Designing a minibinder against a HEPN domain-containing protein from Nitrospirota

The binder covers a mostly helical surface on a HEPN domain-containing protein from Nitrospirota. Two helical stretches and the loop between them present a mixture of positively charged, aromatic, polar and aliphatic side chains. An 88-residue minibinder meets them with four strands and their loops.

Target sequence: MTDGISQKDVHHALEILGLTLPVTSEDLERAKRVQLYTWNPARYANLTNHPTQYMQAYKKAEEMTRTIEAAYALLRAVLVPDTEG

Starting binder: MKARINFKRYVIDIEYDEKDRLLYIGVYDKENIVEPAGVIVFDVKEVNPESVVEEVRENADKLKGVPYVEVASILKIIESAVRELFSQ

Predicted structure:
Amino acid sequence: MTDGISQKDVHHALEILGLTLPVTSEDLERAKRVQLYTWNPARYANLTNHPTQYMQAYKKAEEMTRTIEAAYALLRAVLVPDTEG
Amino acid sequence: MKARINFKRYVIDIEYDEKDRLLYIGVYDKENIVEPAGVIVFDVKEVNPESVVEEVRENADKLKGVPYVEVASILKIIESAVRELFSQ
Repeated sequence: MTDGISQKDVHHALEILGLTLPVTSEDLERAKRVQLYTWNPARYANLTNHPTQYMQAYKKAEEMTRTIEAAYALLRAVLVPDTEG
Repeated sequence: MKARINFKRYVIDIEYDEKDRLLYIGVYDKENIVEPAGVIVFDVKEVNPESVVEEVRENADKLKGVPYVEVASILKIIESAVRELFSQ
């Protein structure tokens, strides 16, 4: 069920994934992969001498990962047919 | 394949994913890693050093948080590292 998903929600999800319409299934899968690669939390190891900054960066990357997954799931449900079985 | 280079207050983090042909370049200020000074990510169309270096140069405007006077030095470091990563 896609009830309750507004056009603004779709626009927001597109912005999160860096996509513009029209969007193919391949575009969506690639965008998810690129964004998860960009926000890999493991990258922050030993980047700073500030433990608070490290934890803040790691937490932000985890939050972005969840945000990316949610945007992907929304767009997959709305823009890409779920006919693959 | 990974490279991490320290330059002044920056850490330059380069990672290439061979499976997906994705190149990641992150320029971080050691005093504020939460807000990167620049992030360059692109698909590697041709796996050769010169083509990849050219694409890095075309994405130099992504280094928005790097002071203008340091952009050239940081790009030179990135290009050298990229050239090494993609050499056979």

All structures here, and all gains, losses and ties in binding, are estimated by computation rather than measured. Each variant is made from, and compared with, the best design so far, called the working design. Replacements are always in the binder.

1. Does Glu31→Asn bring stronger predicted binding than the working design has? No, the two about match, and the working design stands. This loop residue hydrogen-bonds to the target's Gln53 before and after. The bond involves backbone, which may be why a shorter, uncharged side chain serves as well.

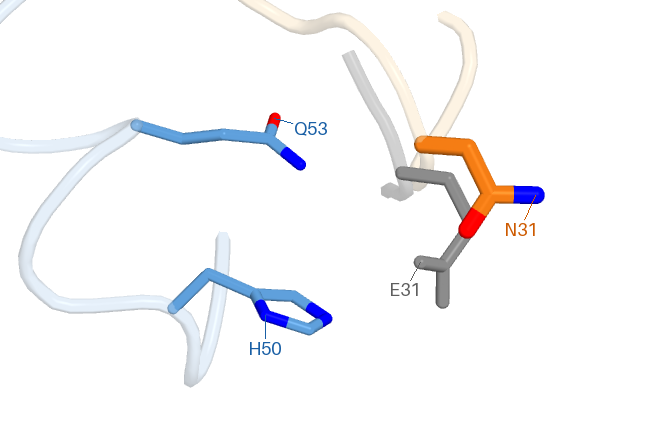
Glu31→Asn beside the target's His50 and Gln53, with the old side chain gray, the new one orange and target residues blue. Throughout, dashed lines are the polar contacts of just the one model drawn; the description keeps to bonds found in a majority of the models.

2. True or false: the variant with Glu15→Tyr and Tyr24→Trp is predicted to bind about as well as the working design? True, and neither replacement is kept. On strand 3, Trp24 packs against the target's Tyr37, Thr38 and Arg43 as tyrosine does, adding a hydrogen bond to Thr38. On strand 2, Tyr15 still touches Tyr37 but gives up glutamate's backbone hydrogen bond to it and the salt bridge to Arg43. The binder's Asp13 pairs with Arg43 instead, so gains and losses may cancel.

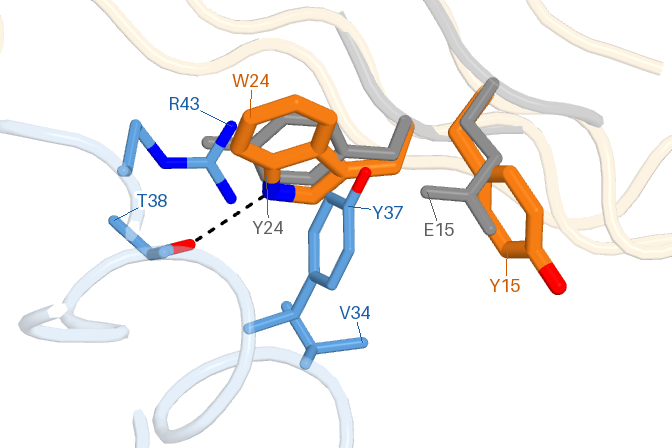
Tyr24→Trp and Glu15→Tyr near the target's Val34, Tyr37, Thr38 and Arg43, with the old binder laid onto the new pose.

3. Is Asp20→Gln with Tyr24→Gln a predicted upgrade? No, a downgrade, and it is set aside. In the working design, loop residue Asp20 rests against the target's Arg33, and Tyr24 against the target's Tyr37, Thr38 and Arg43. The variant cannot be placed reliably on the target, so its contacts are unknown. Losing either the negative charge or the ring could be responsible.

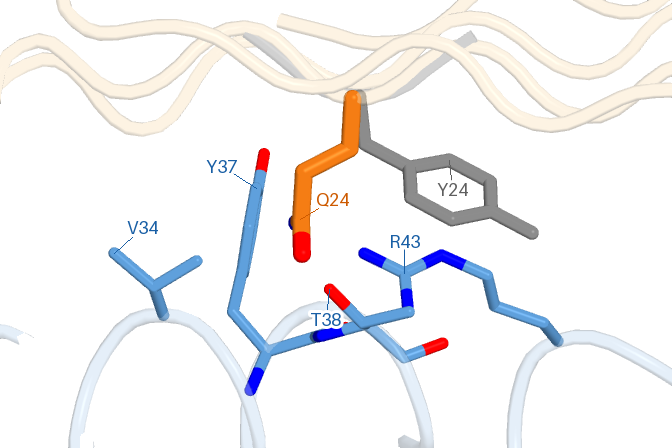
Tyr24→Gln near the target's Val34, Tyr37, Thr38 and Arg43, with the variant laid onto the earlier design's pose.

4. If Glu31→Ala goes into the binder, is the modelled complex more or less stable? About equally stable, so Glu31 stays. Even with only a methyl side chain, this position keeps its backbone hydrogen bond to the target's Gln53, suggesting that the acid group contributes little.

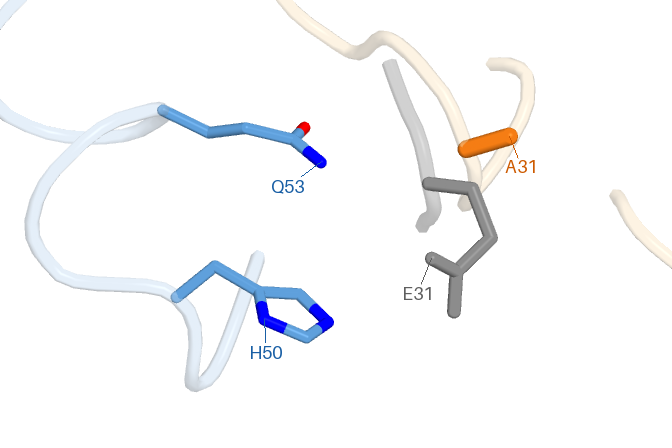
Glu31→Ala beside the target's His50 and Gln53.

5. Does Glu31→Ser strengthen predicted binding? No, binding is level with the working design, which is unchanged. The backbone hydrogen bond to the target's Gln53 survives again, and the hydroxyl finds no new partner on the target. The loop's path seems to matter more here than its side chain.

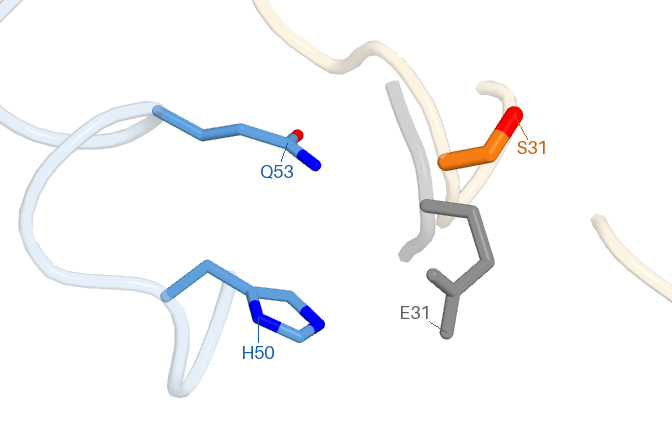
Glu31→Ser beside the target's His50 and Gln53.

6. The Tyr24→Arg variant and the working design are expected to bind about equally: true or false? False; the variant is predicted to bind worse and is dropped. Tyrosine lies against the target's Tyr37, Thr38 and Arg43, whereas arginine yields no dependable model of the complex. Trading a flat ring for a flexible, positive chain probably costs packing and may repel that Arg43.

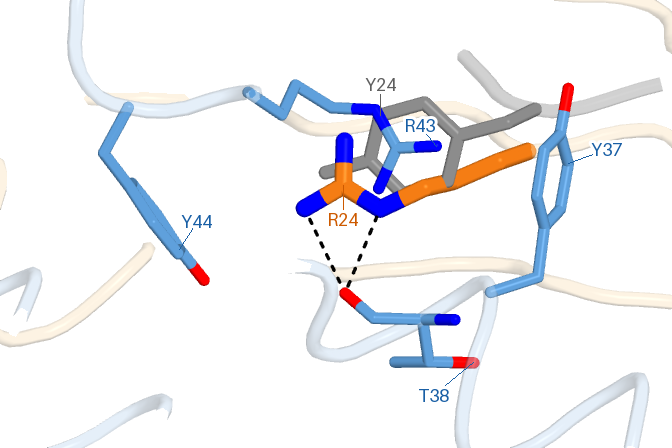
Tyr24→Arg with the target's Tyr37, Thr38, Arg43 and Tyr44.

7. Is Asp17→Leu with Tyr24→Trp an upgrade in the model? No, more of a sidegrade, and neither is adopted. On strand 2, Asp17 packs against the target's Tyr37 and makes a backbone hydrogen bond with it, while leucine only grazes it. Trp24 keeps tyrosine's contacts and hydrogen-bonds to the target's Thr38, and the binder's Asp13 takes over from Glu15 in pairing with the target's Arg43. The tie could conceal opposing effects.

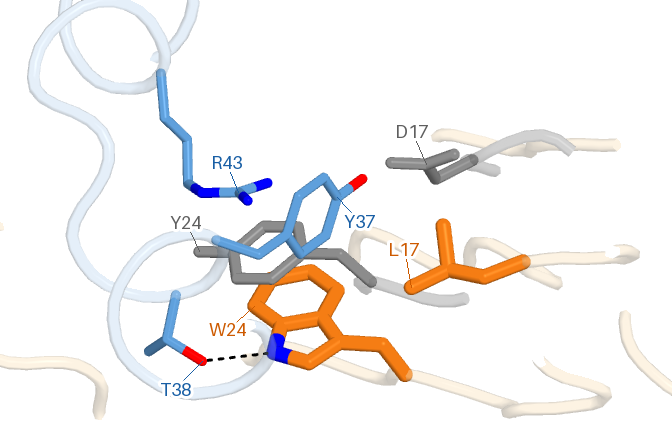
Tyr24→Trp and Asp17→Leu with the target's Tyr37, Thr38 and Arg43.

8. With Val41→Thr and Asp43→Glu, is the predicted complex more or less stable? Much more stable, and this becomes the working design. Both positions lie on strand 4. Threonine, shaped like valine, keeps the packing against the target's Val34, and its hydroxyl allows a hydrogen bond to the target's Thr38. Aspartate forms a salt bridge with the target's Arg30, while the longer glutamate reaches both Arg30 and Arg33. Each plausibly helps, but their shares cannot be separated.

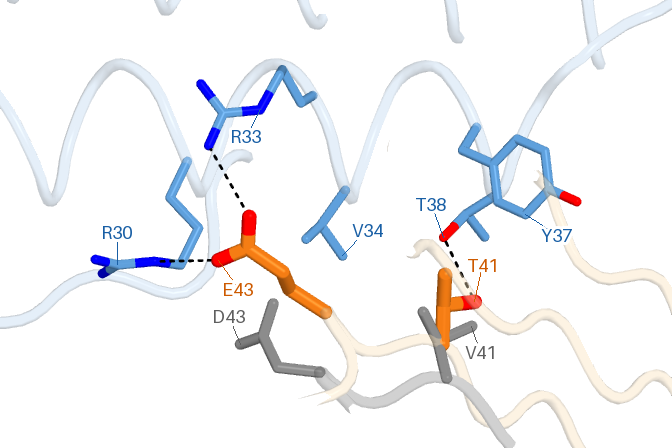
Asp43→Glu and Val41→Thr with the target's Arg30, Arg33, Val34, Tyr37 and Thr38.

9. Does Tyr24→Leu give tighter computed binding? No, binding weakens, and tyrosine stays. Leucine still touches the target's Tyr37, Thr38 and Arg43. Elsewhere, though, the binder's Tyr28 loses the target's Tyr44, and the binder's Glu43 loses its salt bridge to the target's Arg33. A branched aliphatic group may seat the strands less well than a flat ring.

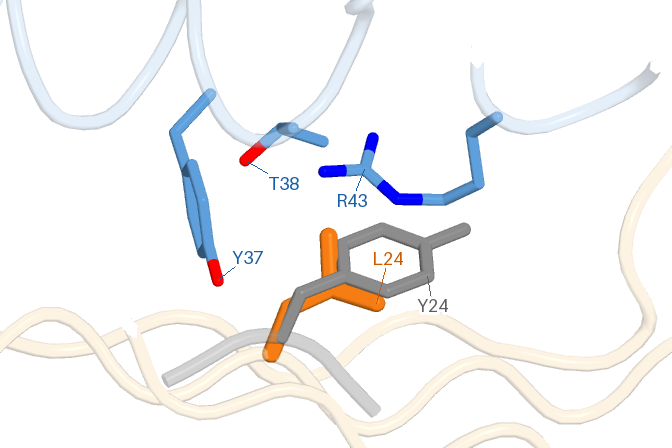
Tyr24→Leu with the target's Tyr37, Thr38 and Arg43.

10. Is it true that the variant with Ile33→Leu and Val34→Gln has about the same predicted affinity as the working design? False; it fares far worse and is discarded. In this binder loop, Leu33 keeps the target's Leu47 and Thr48 but loses isoleucine's packing and backbone hydrogen bond with Gln53. Gln34 touches and hydrogen-bonds to the target's Gln56, but lacks valine's contacts with Gln53, Ala57 and Lys60. The binder's Glu31 also lets go of Gln53. Both original side chains branch next to the backbone and may hold the loop in shape, though neither replacement can be blamed alone.

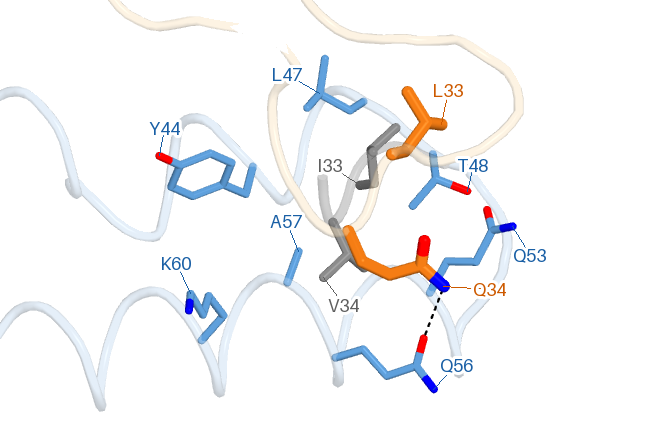
Ile33→Leu and Val34→Gln with the target's Tyr44, Leu47, Thr48, Gln53, Gln56, Ala57 and Lys60.

11. Is Thr41→Leu a computed upgrade? No, a steep downgrade, so threonine remains. Threonine packs against the target's Val34 and hydrogen-bonds to the target's Thr38, while leucine leaves the binder's placement uncertain. Its side chain cannot make that bond and may be too bulky for a spot that accepts valine and threonine.

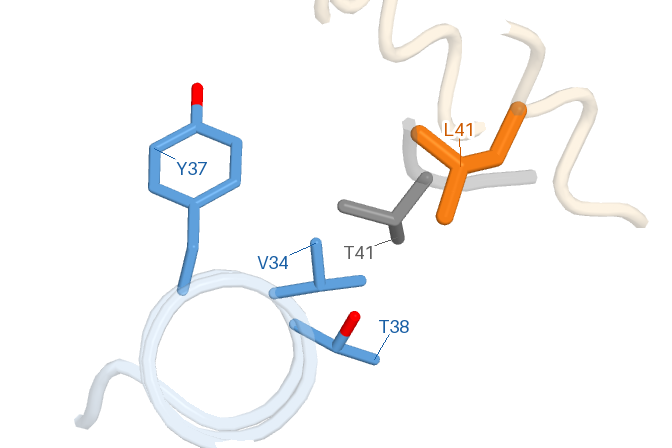
Thr41→Leu with the target's Val34, Tyr37 and Thr38.

12. If Tyr24→Ala is introduced, is the complex expected to be more or less stable? Far less stable, and the variant is dropped. Alanine reaches the target's Tyr37 but no longer Thr38 or Arg43. The binder's Asp13 and Tyr28 gain polar contacts with that arginine, which apparently cannot make up for the space the ring leaves empty.

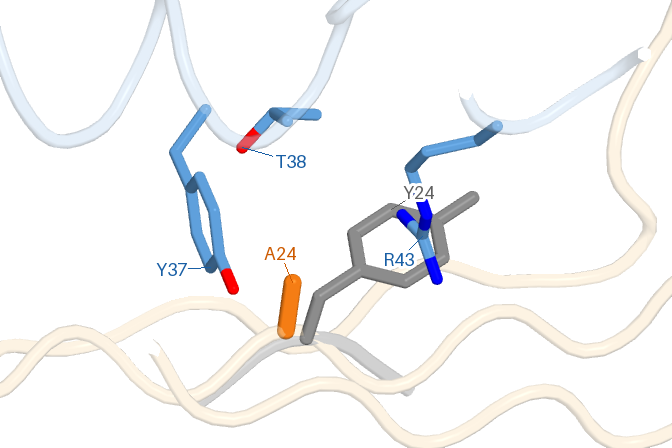
Tyr24→Ala with the target's Tyr37, Thr38 and Arg43.

13. Does Val34→Tyr improve predicted binding? No, binding weakens sharply, and valine stays. Tyrosine still lies against the target's Gln56 and Ala57, but the packing with Gln53 and the backbone hydrogen bond with Lys60 disappear. The large ring may keep the binder's loop from settling against this helix.

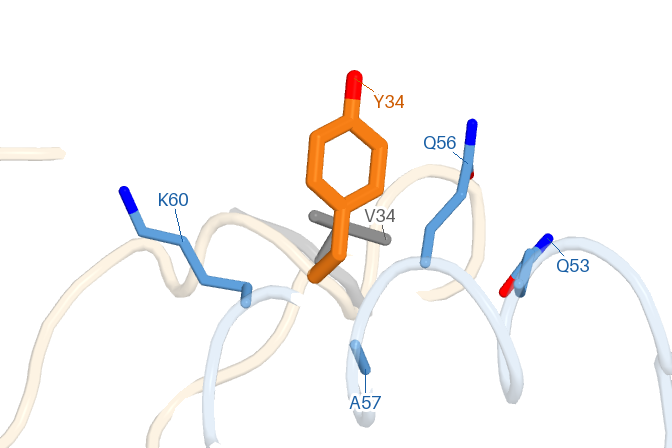
Val34→Tyr with the target's Gln53, Gln56, Ala57 and Lys60.

14. True or false: the Arg4→Leu variant ties with the working design in modelled binding? False; it binds better in the model and becomes the working design. On strand 1, arginine packs against the target's loop residues Asn46 and Leu47 and hydrogen-bonds to the backbone of Asn46. Leucine only brushes them, so the contacts do not explain the gain. Shedding a positive charge might help against an arginine-rich surface.

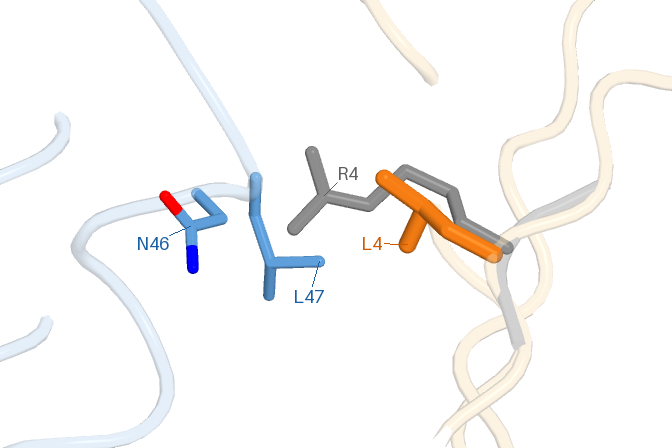
Arg4→Leu with the target's Asn46 and Leu47.

15. Is Tyr24→Trp on its own a predicted upgrade? No, a large downgrade, and it is not kept. Tryptophan preserves the packing against the target's Tyr37, Thr38 and Arg43 and hydrogen-bonds to Thr38. The binder's Asp17 loses the target's Tyr37 as Glu15 gains it, and the binder's Val11 replaces Asp13 against the target's Leu47. These exchanges hardly explain so large a drop. Variants 2 and 7 tolerate tryptophan, but with companion replacements and without Leu4, Thr41 or Glu43, so its effect seems to depend on context.

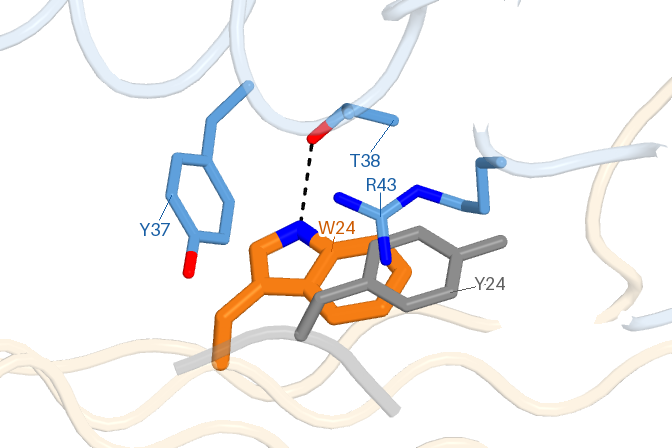
Tyr24→Trp with the target's Tyr37, Thr38 and Arg43.

16. Would Val34→His make the computed complex more or less stable? Much less stable, so valine is retained. Histidine keeps the target's Gln56 and Ala57 but not Gln53. The binder's neighboring Ile33 loses the target's Tyr44 and its backbone hydrogen bond with Gln53, and the binder's Glu43 parts from the target's Arg33. As with tyrosine, a ring here seems to disturb the loop's fit.

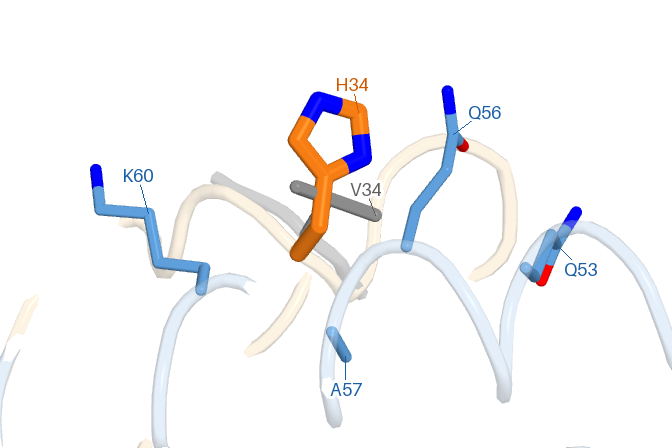
Val34→His with the target's Gln53, Gln56, Ala57 and Lys60.

17. Does Val39→Gln bring stronger predicted binding? Yes, binding strengthens, and the replacement is carried forward. On strand 4, valine scarcely reaches the target's Thr38, whereas the longer glutamine packs against both Thr38 and Trp39. The binder's Thr41 also gains contact with the target's Tyr37. The added reach seems to outweigh some packing lost by the binder's Leu22, Ile33 and Val34.

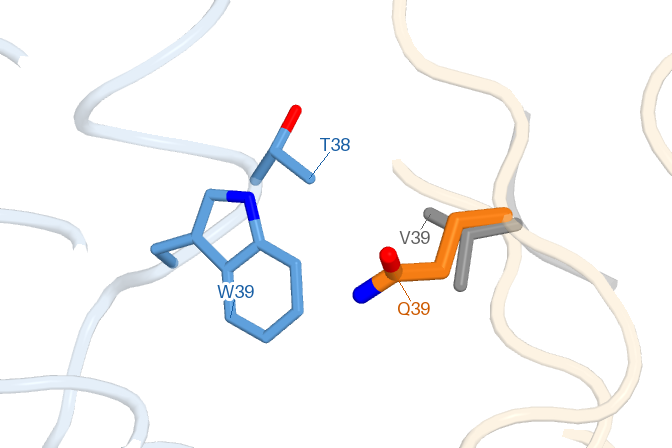
Val39→Gln with the target's Thr38 and Trp39.

Variant 17 is the best design overall, combining Arg4→Leu, Val39→Gln, Val41→Thr and Asp43→Glu. It is predicted to bind far better than the starting binder, and its interface is modelled with confidence.

Final binder: MKALINFKRYVIDIEYDEKDRLLYIGVYDKENIVEPAGQITFEVKEVNPESVVEEVRENADKLKGVPYVEVASILKIIESAVRELFSQ

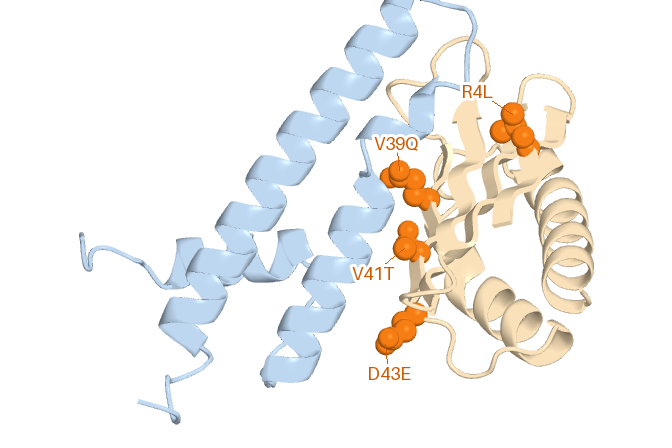
The whole final complex, with the target pale blue, the binder pale orange and the side chains that differ from the start as orange spheres.

What does this target want from a binder? The predictions favor tyrosine at binder position 24, lying against the target's Tyr37, Thr38 and Arg43. Along strand 4 they favor the reach of glutamine at 39, together with a compact threonine at 41, hydrogen-bonded to the target's Thr38, and glutamate at 43, beside the target's Arg30 and Arg33. In the binder's loop they favor keeping the branched Ile33 and Val34 against the helix bearing the target's Gln53, Gln56 and Ala57. Leucine is preferred to arginine at binder position 4, while position 31 accepts every side chain tried.

Acidic residues complete the modelled interface, though none of these is tested alone: the binder's Asp13 and Glu15 pair with the target's Arg43, and its Glu35 with the target's Lys60. The binder's Asp17 and Leu22 also cover the target's Tyr37, and its Tyr28 meets the target's Tyr44 and Leu47.

The predictions argue against small, aliphatic or positive side chains at binder position 24, and against tryptophan there in the improved design. They also disfavor rings at 34, leucine at 41, and the pairing of Leu33 with Gln34.